User: What surface does this 72-residue minibinder cover on its target, a DUF6294 family protein from Streptosporangiaceae?

Target: MRGTRRMLGAVSTAAALITGLTFTTTGTAHAQDAADLPTKTFTFGTGRAGDCTMFSGAQWILRADGRAKFTGRVTSSDDDDAWLMWAKIKDADGAVLGWLRNSHANPTNRTKFVMNMPSHRDSYRWDLDYDDAEFSPRLFPLIEHMALSSHC

Starting binder: SSSSSVSDSDVDRAFAALLEFQNDDGPDGSWDGSSSRDLSFDASIDRYSDEALDRAFDRLADDRLRERLARA

Co-folded model of the target and the binder:
Amino acid sequence: MRGTRRMLGAVSTAAALITGLTFTTTGTAHAQDAADLPTKTFTFGTGRAGDCTMFSGAQWILRADGRAKFTGRVTSSDDDDAWLMWAKIKDADGAVLGWLRNSHANPTNRTKFVMNMPSHRDSYRWDLDYDDAEFSPRLFPLIEHMALSSHC
Amino acid sequence: SSSSSVSDSDVDRAFAALLEFQNDDGPDGSWDGSSSRDLSFDASIDRYSDEALDRAFDRLADDRLRERLARA
């Protein structure tokens, strides 16, 4: 009974403090980072094409804004080889919705990703960032599966 | 009508190429392996400008969205 009146009203709380924090918090909250967007992750087993192997555990990560990234590791038993990759996106029924597109294709078509492998003695990390691959963001809610194809 | 750098007929042909190659039935979550159709697909679409392909991809997305809504 007694504490209620004295403390809450008097602290007033400090309306000034609220004002300062509100501006800072609001600014940060409105600058929502693309990294906070929903994602769908697809993991692949061992891939083989010609003389080439993609190690198990390669991933495509699709972000709700229509950006995609890739991580994997590849090798070839031949020198001066190249892994060519195409990535289809599919709905829950397995119907093809489209292909991931290479954002940096020039002058090549926009659906091909290429990893050069100069030496059979090495394995190569293949990393594509969210700036490197894209798809139509309107398709994100429909995407449930992916299929990869390759030539090497 | 006056067209810009990309004609409607180029977009129509690019879209038809995408439709021709979309019917790959590879297993979900796996590699399809090496395939001569991927090289043919690459060559088939490589003849179109980036603008024509971008518009064709947008049309494909619209088609798939409309197809999904028609099933609802």
């Amino acid at each position: 009974m007694r504490g209620t009146r004295r403390m809450l009203g008097a602290v007033s709380t400090a309306a000034a403090l609220i004002t300062g924090l509100t501006f800072t918090t609001t600014g940060t909250a409105h600058a929502q980072d693309a990294a906070d967007l929903p994602t769908k992750t697809f993991t692949f087993g061992t891939g083989r094409a010609g003389d080439c192997t993609m190690f198990s555990g390669a991933q495509w990560i699709l972000r709700a804004d229509g950006r995609a990234k890739f991580t994997g590791r590849v090798t070839s038993s031949d020198d001066d080889d190249a892994w060519l990759m195409w990535a289809k996106i599919k709905d829950a029924d397995g119907a093809v919705l489209g292909w991931l597109r290479n954002s940096h294709a020039n002058p090549t078509n926009r659906t091909k990703f290429v990893m050069n492998m100069p030496s059979h003695r090495d394995s190569y990390r293949w990393d594509l960032d969210y700036d490197d691959a894209e798809f139509s963001p309107r398709l994100f809610p429909l995407i449930e599966h992916m299929a990869l194809s390759s030539h090497c | 009508s006056s067209s810009s750098s990309v004609s409607d007929s180029d977009v129509d042909r690019a879209f038809a190429a995408l439709l021709e190659f979309q019917n790959d039935d590879g297993p979900d979550g796996s590699w399809d392996g090496s395939s001569s159709r991927d090289l043919s697909f690459d060559a088939s679409i490589d003849r179109y400008s980036d603008e024509a392909l971008d518009r064709a991809f947008d049309r494909l997305a619209d088609d798939r969205l409309r197809e999904r809504l028609a099933r609802a």

Expert: It covers a set of strands and their neighboring loops and helix. A binder loop pairs with the backbone of target Met146 and Leu148 and sets Trp31 among target Phe44, Met54 and Trp83. The binder's first helix meets target Trp99, its second crosses Trp86, and its third runs from Arg110 to Leu142. All structures here are modeled, so every effect on binding is a prediction rather than a measurement.

User: Call the best design so far the parent sequence. In the first step, is binding lower or higher after the mutation F41W?

Expert: Lower, by prediction, so the parent sequence stays. Binder Phe41, in helix 2, rests against target Trp86, Trp99 and Thr111. The tryptophan variant cannot be placed reliably, perhaps because its larger ring crowds that site.

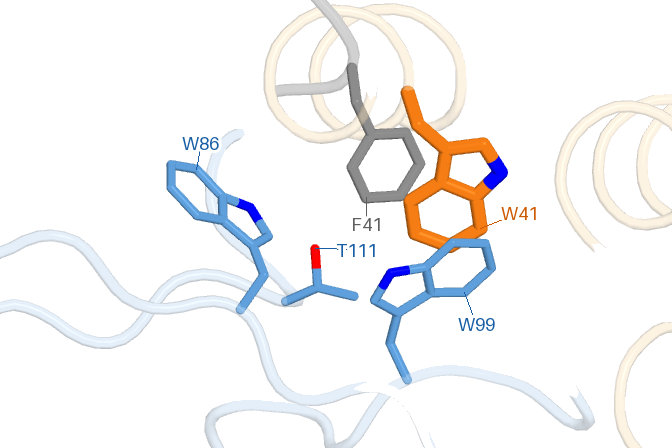
F41W is shown with the old side chain gray, the new one orange, and target Trp86, Trp99 and Thr111 blue. Throughout, dashed lines are the polar contacts of just the one model drawn; the text goes by what most predictions agree on, which may be fewer bonds.

User: Does the S35A, F41L, R68A variant bind less well than the parent sequence?

Expert: No, it is predicted to bind about as well, and is not adopted. Binder Leu41 keeps only target Trp99, while Ala35 in the same helix settles against target Trp86, Ser150 and His151. Binder Ala68 still reaches target Leu142. Gains and losses may cancel.

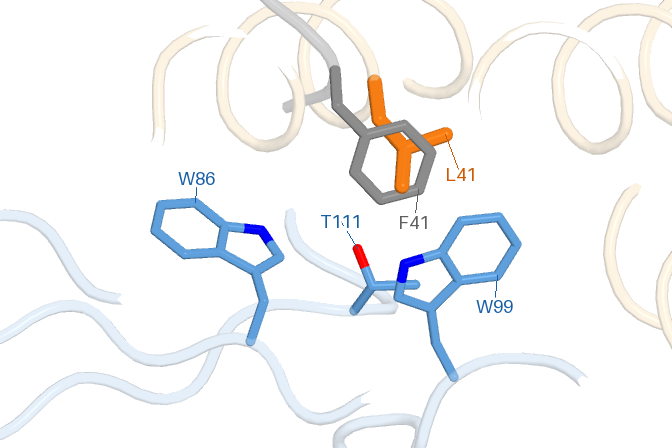
F41L is shown with target Trp86, Trp99 and Thr111.

User: Would you expect W31H, D42S and A61M to loosen the binder's hold?

Expert: Yes, the predicted hold loosens greatly, and no dependable pose emerges. Binder Trp31 normally fills a largely hydrophobic pocket, which the smaller, more polar histidine probably fills poorly. However, binder Asp42 also gives up the charge that pairs with target Lys112, and Ala61 grows beside target Leu139, so no single mutation takes the blame.

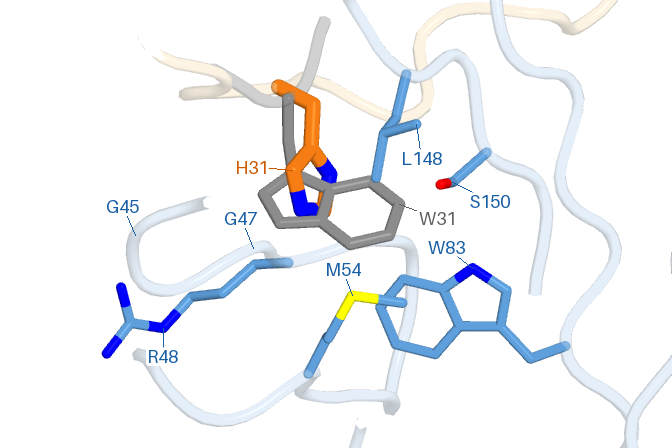
W31H is shown with target Gly45, Met54, Trp83 and Leu148.

User: After F41M, L60I and R71P, does it bind more or less avidly?

Expert: Less avidly, the prediction suggests. Binder Met41 retains target Trp99 but loses Trp86 and Thr111. In helix 3, Pro71 removes a salt bridge to target Asp93, and Ile60 only grazes target Leu97. Since similar losses at position 41 are tolerated in the earlier leucine variant, the other mutations may contribute.

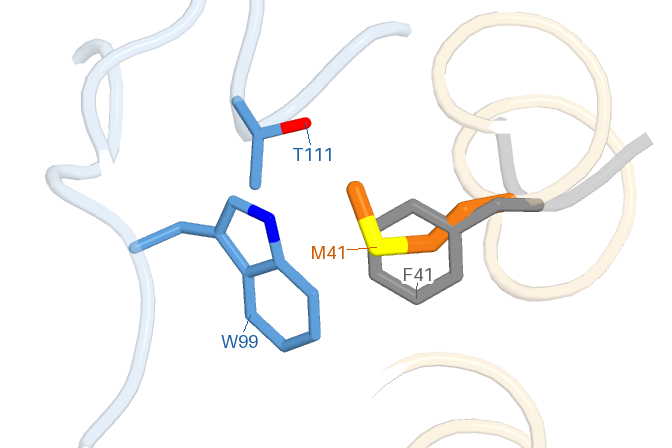
F41M is shown with target Trp99 and Thr111, the old binder overlaid on the new pose.

User: Is binding lower or higher after F57I?

Expert: Predicted binding is lower. Binder Phe57, in helix 3, lies against target Arg101 and Thr111, and the variant has no trustworthy placement. Isoleucine branches close to the backbone, which may suit this helical site poorly.

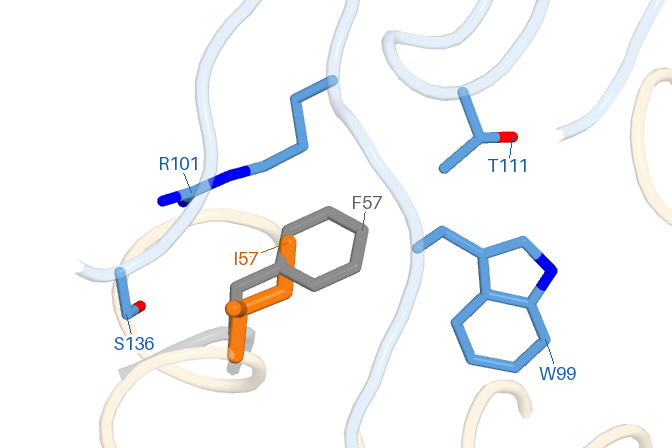
F57I is overlaid on the earlier pose, with target Trp99, Arg101, Thr111 and Ser136.

User: Does the G26D, D32S, D46E variant bind less well than the parent sequence?

Expert: No, it is predicted to bind better and becomes the parent sequence. In the binder loop, Asp26 adds a salt bridge to target Lys88. Binder Ser32 keeps its backbone pairing with target Leu148 and adds hydrogen bonds to Leu148 and Ser150. In helix 2, the longer Glu46 reaches target Thr108. Any of these could help.

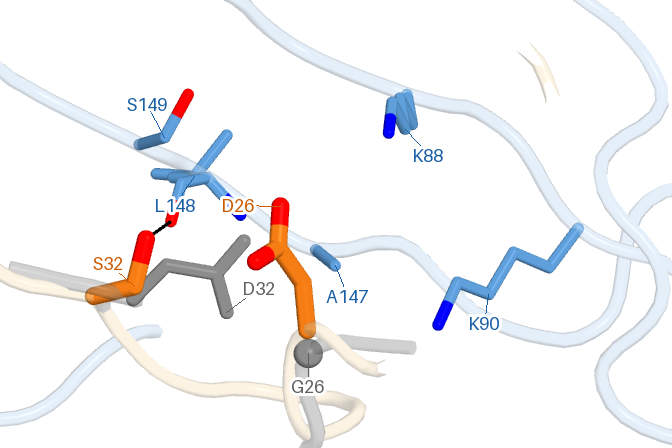
D32S and G26D are shown with target Lys88, Lys90, Leu148 and Ser149.

User: Would you expect D50L to loosen the hold?

Expert: No, it tightens the modeled hold and is carried forward. Binder Asp50, in helix 3, only brushes target Pro107 and Arg110, whereas leucine nestles against both. The proline ring and the arginine's hydrocarbon stem probably offer a good surface for a nonpolar side chain, despite the nearby positive charge.

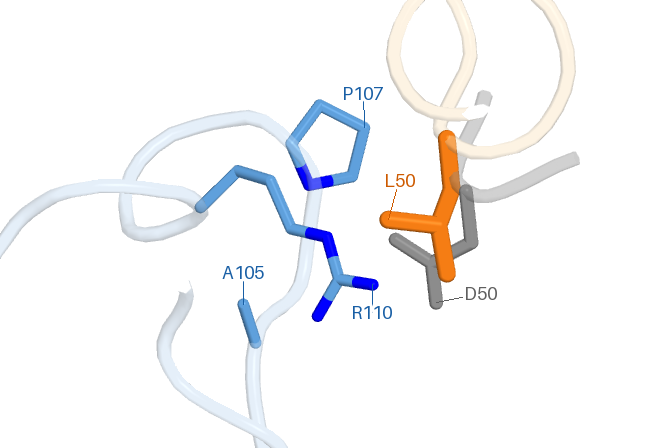
D50L is shown with target Ala105, Pro107 and Arg110.

User: After D24G and L53I, does it bind more or less avidly?

Expert: More avidly, by prediction, and both join the parent sequence. Binder loop position 24 has no lasting contact before or after, and position 53 in helix 3 touches target Arg110 either way, so their contacts do not explain the gain. Binder Gln22 gains a backbone hydrogen bond to target Lys88, possibly because glycine lets the loop adjust.

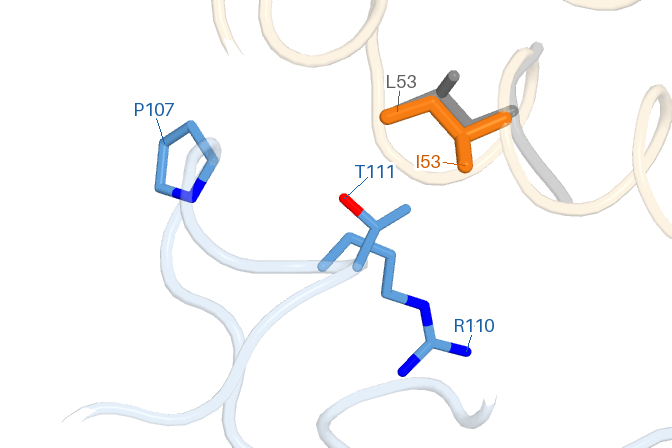
L53I is shown with target Pro107, Arg110 and Thr111.

User: Is binding lower or higher after D26S, S30G and F57L?

Expert: Higher in the models, and all are kept. Binder Ser26 gives up the salt bridge to target Lys88, but neighboring Asp25 now pairs with target Lys88 and Lys90. Binder Gly30 bonds to the backbone of target Met146 as well as Leu148, taking over from binder Gly29. Binder Leu57 retains target Trp99 and Arg101, so that position apparently needs no aromatic ring. Leucine may fit better than isoleucine, though its effect is not isolated.

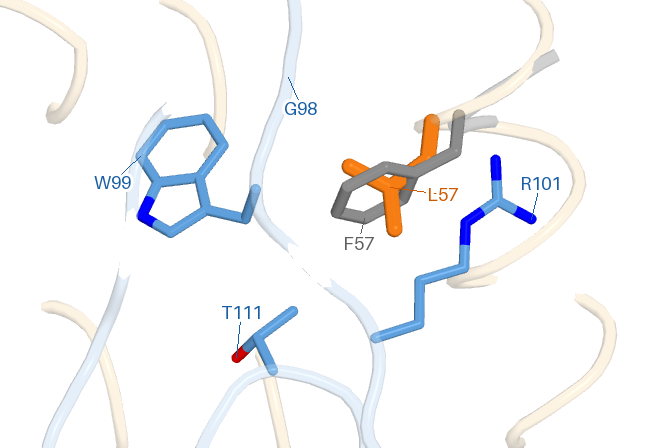
F57L is shown with target Gly98, Trp99, Arg101 and Thr111.

User: Does the Q22A, F41L, R64Q variant bind less well than the parent sequence?

Expert: Yes, far less well, as computed. Binder Ala22, in helix 1, loses the backbone hydrogen bond to target Lys88. Binder Leu41 loses target Trp86, and Gln64 in helix 3 no longer bonds to the backbone of target Val96. Losses across all three helices may add up.

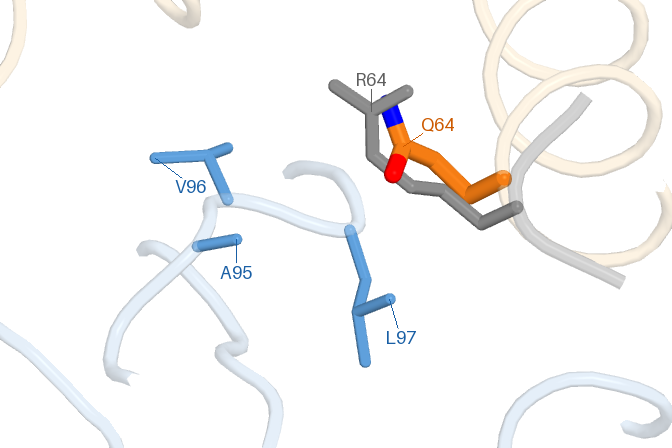
R64Q is shown with target Ala95, Val96 and Leu97.

User: Would you expect P27T, S32L and A61M to loosen the hold?

Expert: Yes, the expected hold is much looser, and the pose is uncertain. The binder loop loses proline's rigidity and the Ser32 hydroxyl beside target Leu148, while methionine may crowd target Leu139. A61M again accompanies a large drop, but again not alone.

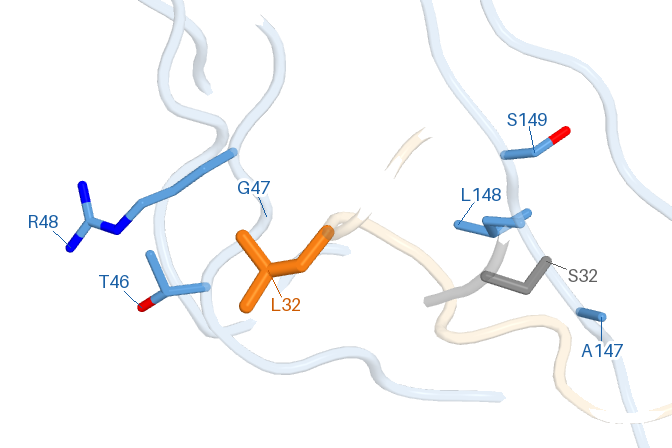
S32L is overlaid on the earlier pose, with target Gly47, Leu148 and Ser149.

User: After D58N, R64Q and L65V, does it bind more or less avidly?

Expert: Less avidly, it seems from the models. All lie in binder helix 3. Asn58 trades a salt bridge with target Arg101 for a hydrogen bond, Gln64 loses the bond to target Val96, and the shorter Val65 keeps target Arg138 but misses Leu139 and Leu142. Both charge and reach plausibly matter.

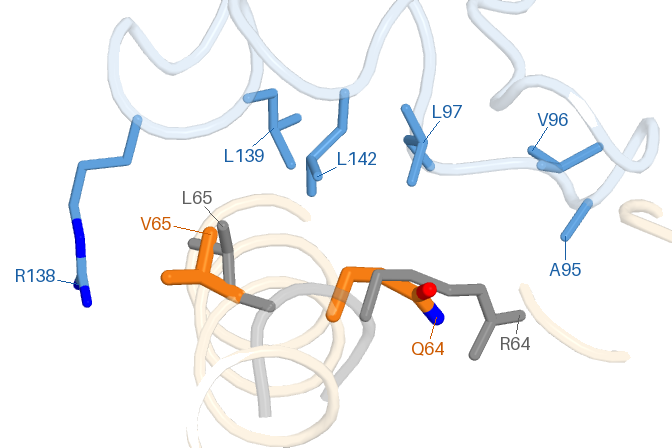
R64Q and L65V are shown with target Val96, Leu97, Arg138, Leu139 and Leu142.

User: Is binding lower or higher after S35D?

Expert: Neither; predicted binding is essentially the same, and the parent sequence keeps Ser35. Aspartate touches and hydrogen-bonds to target His151 just as serine does, so the added charge seems to bring little.

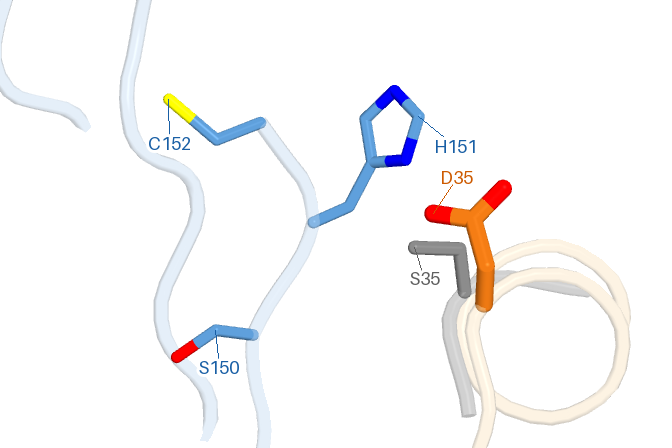
S35D is shown with target Ser150, His151 and Cys152.

User: Does the D25V, S35E, D42S variant bind less well than the parent sequence?

Expert: Yes, it is predicted to bind less well. Binder Val25 forfeits the salt bridges to target Lys88 and Lys90, Ser42 forfeits the one to target Lys112, and Glu35 scarcely reaches target His151. Binder Asp28 picks up target Lys90, apparently without making up the difference.

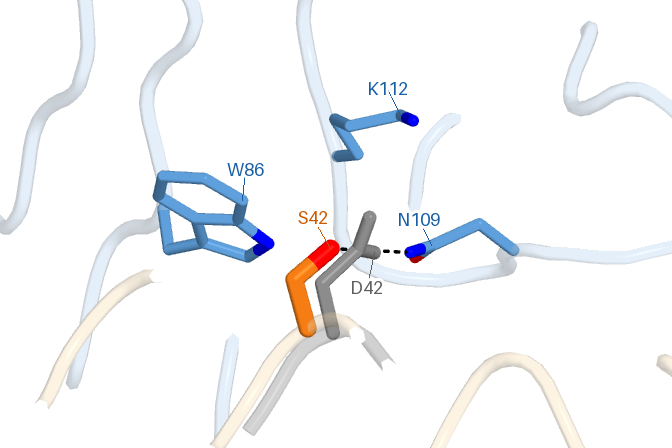
D42S is shown with target Trp86, Asn109 and Lys112.

User: Would you expect I53V, L60R and A61K to loosen the hold?

Expert: Yes, the computed hold loosens sharply, leaving no reliable pose. Binder Leu60 and Ala61 normally meet target Leu97 and Leu139, where long, positively charged side chains probably fit badly, especially near target Arg138. Binder Val53 also offers less surface to target Arg110.

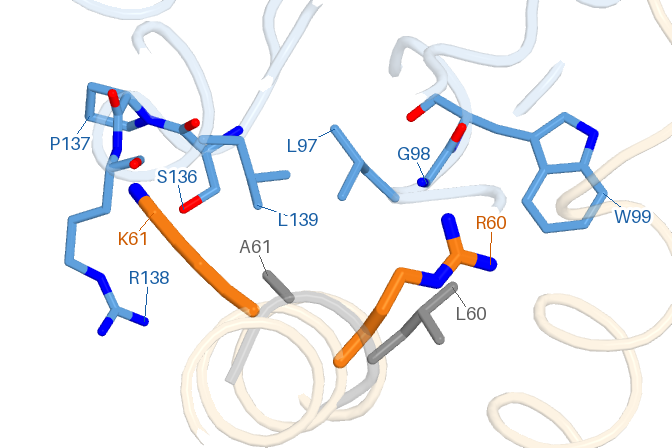
L60R and A61K are overlaid on the earlier pose, with target Leu97, Trp99, Arg138 and Leu139.

User: After S35D and L39F, does it bind more or less avidly?

Expert: Less avidly, by prediction. Binder Phe39, in helix 2, still meets target His151, but Asp35 loses its hydrogen bond there. Binder Gly30 and Glu46 also lose bonds to the target backbone. Because S35D alone changes little, the bulkier phenylalanine, or the combination, is the likely cause.

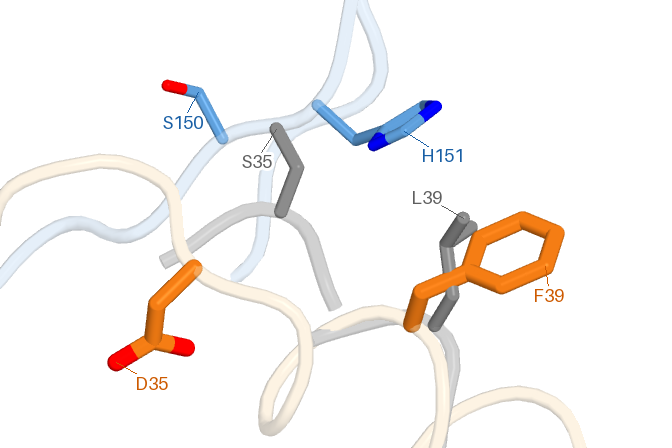
S35D and L39F are shown with target Ser150 and His151.

User: Which design comes out best overall?

Expert: The parent sequence from step nine, predicted to bind far better than the start. It carries D24G, G26S, S30G, D32S, D46E, D50L, L53I and F57L.

Final binder: SSSSSVSDSDVDRAFAALLEFQNGDSPDGGWSGSSSRDLSFDASIERYSLEAIDRALDRLADDRLRERLARA

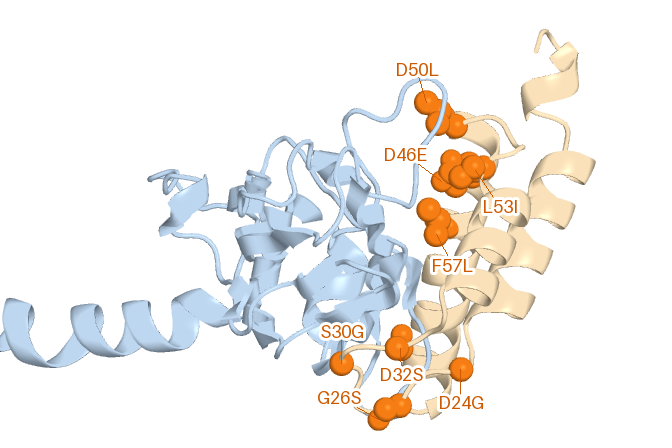
The final complex shows the target in pale blue and the binder in pale orange, with side chains that differ from the start as orange spheres.

User: What does this target want from a binder?

Expert: The predictions favor a loop that pairs with the target strand at Met146 and Leu148, with small residues at binder positions 30 and 32 flanking a pocket-filling Trp31. They favor acidic binder residues opposite the target's positive charges: Asp25 at Lys88 and Lys90, Asp42 at Lys112, and Asp54 and Asp58 at Arg101. Long polar side chains, binder Glu46 and Arg64, reach the target backbone.

For nonpolar contact, they favor binder Phe41 against target Trp86 and Trp99, Leu50 against target Pro107 and Arg110, and Leu57, Leu60, a small Ala61 and Leu65 along helix 3.

They disfavor tryptophan at 41 and isoleucine at 57. Less certainly, since those mutations come in groups, they disfavor shrinking Trp31, removing the acids at 25 and 42, replacing Arg64 with glutamine, adding bulk at 32, 39 or 61, and putting positive charge at 60 and 61.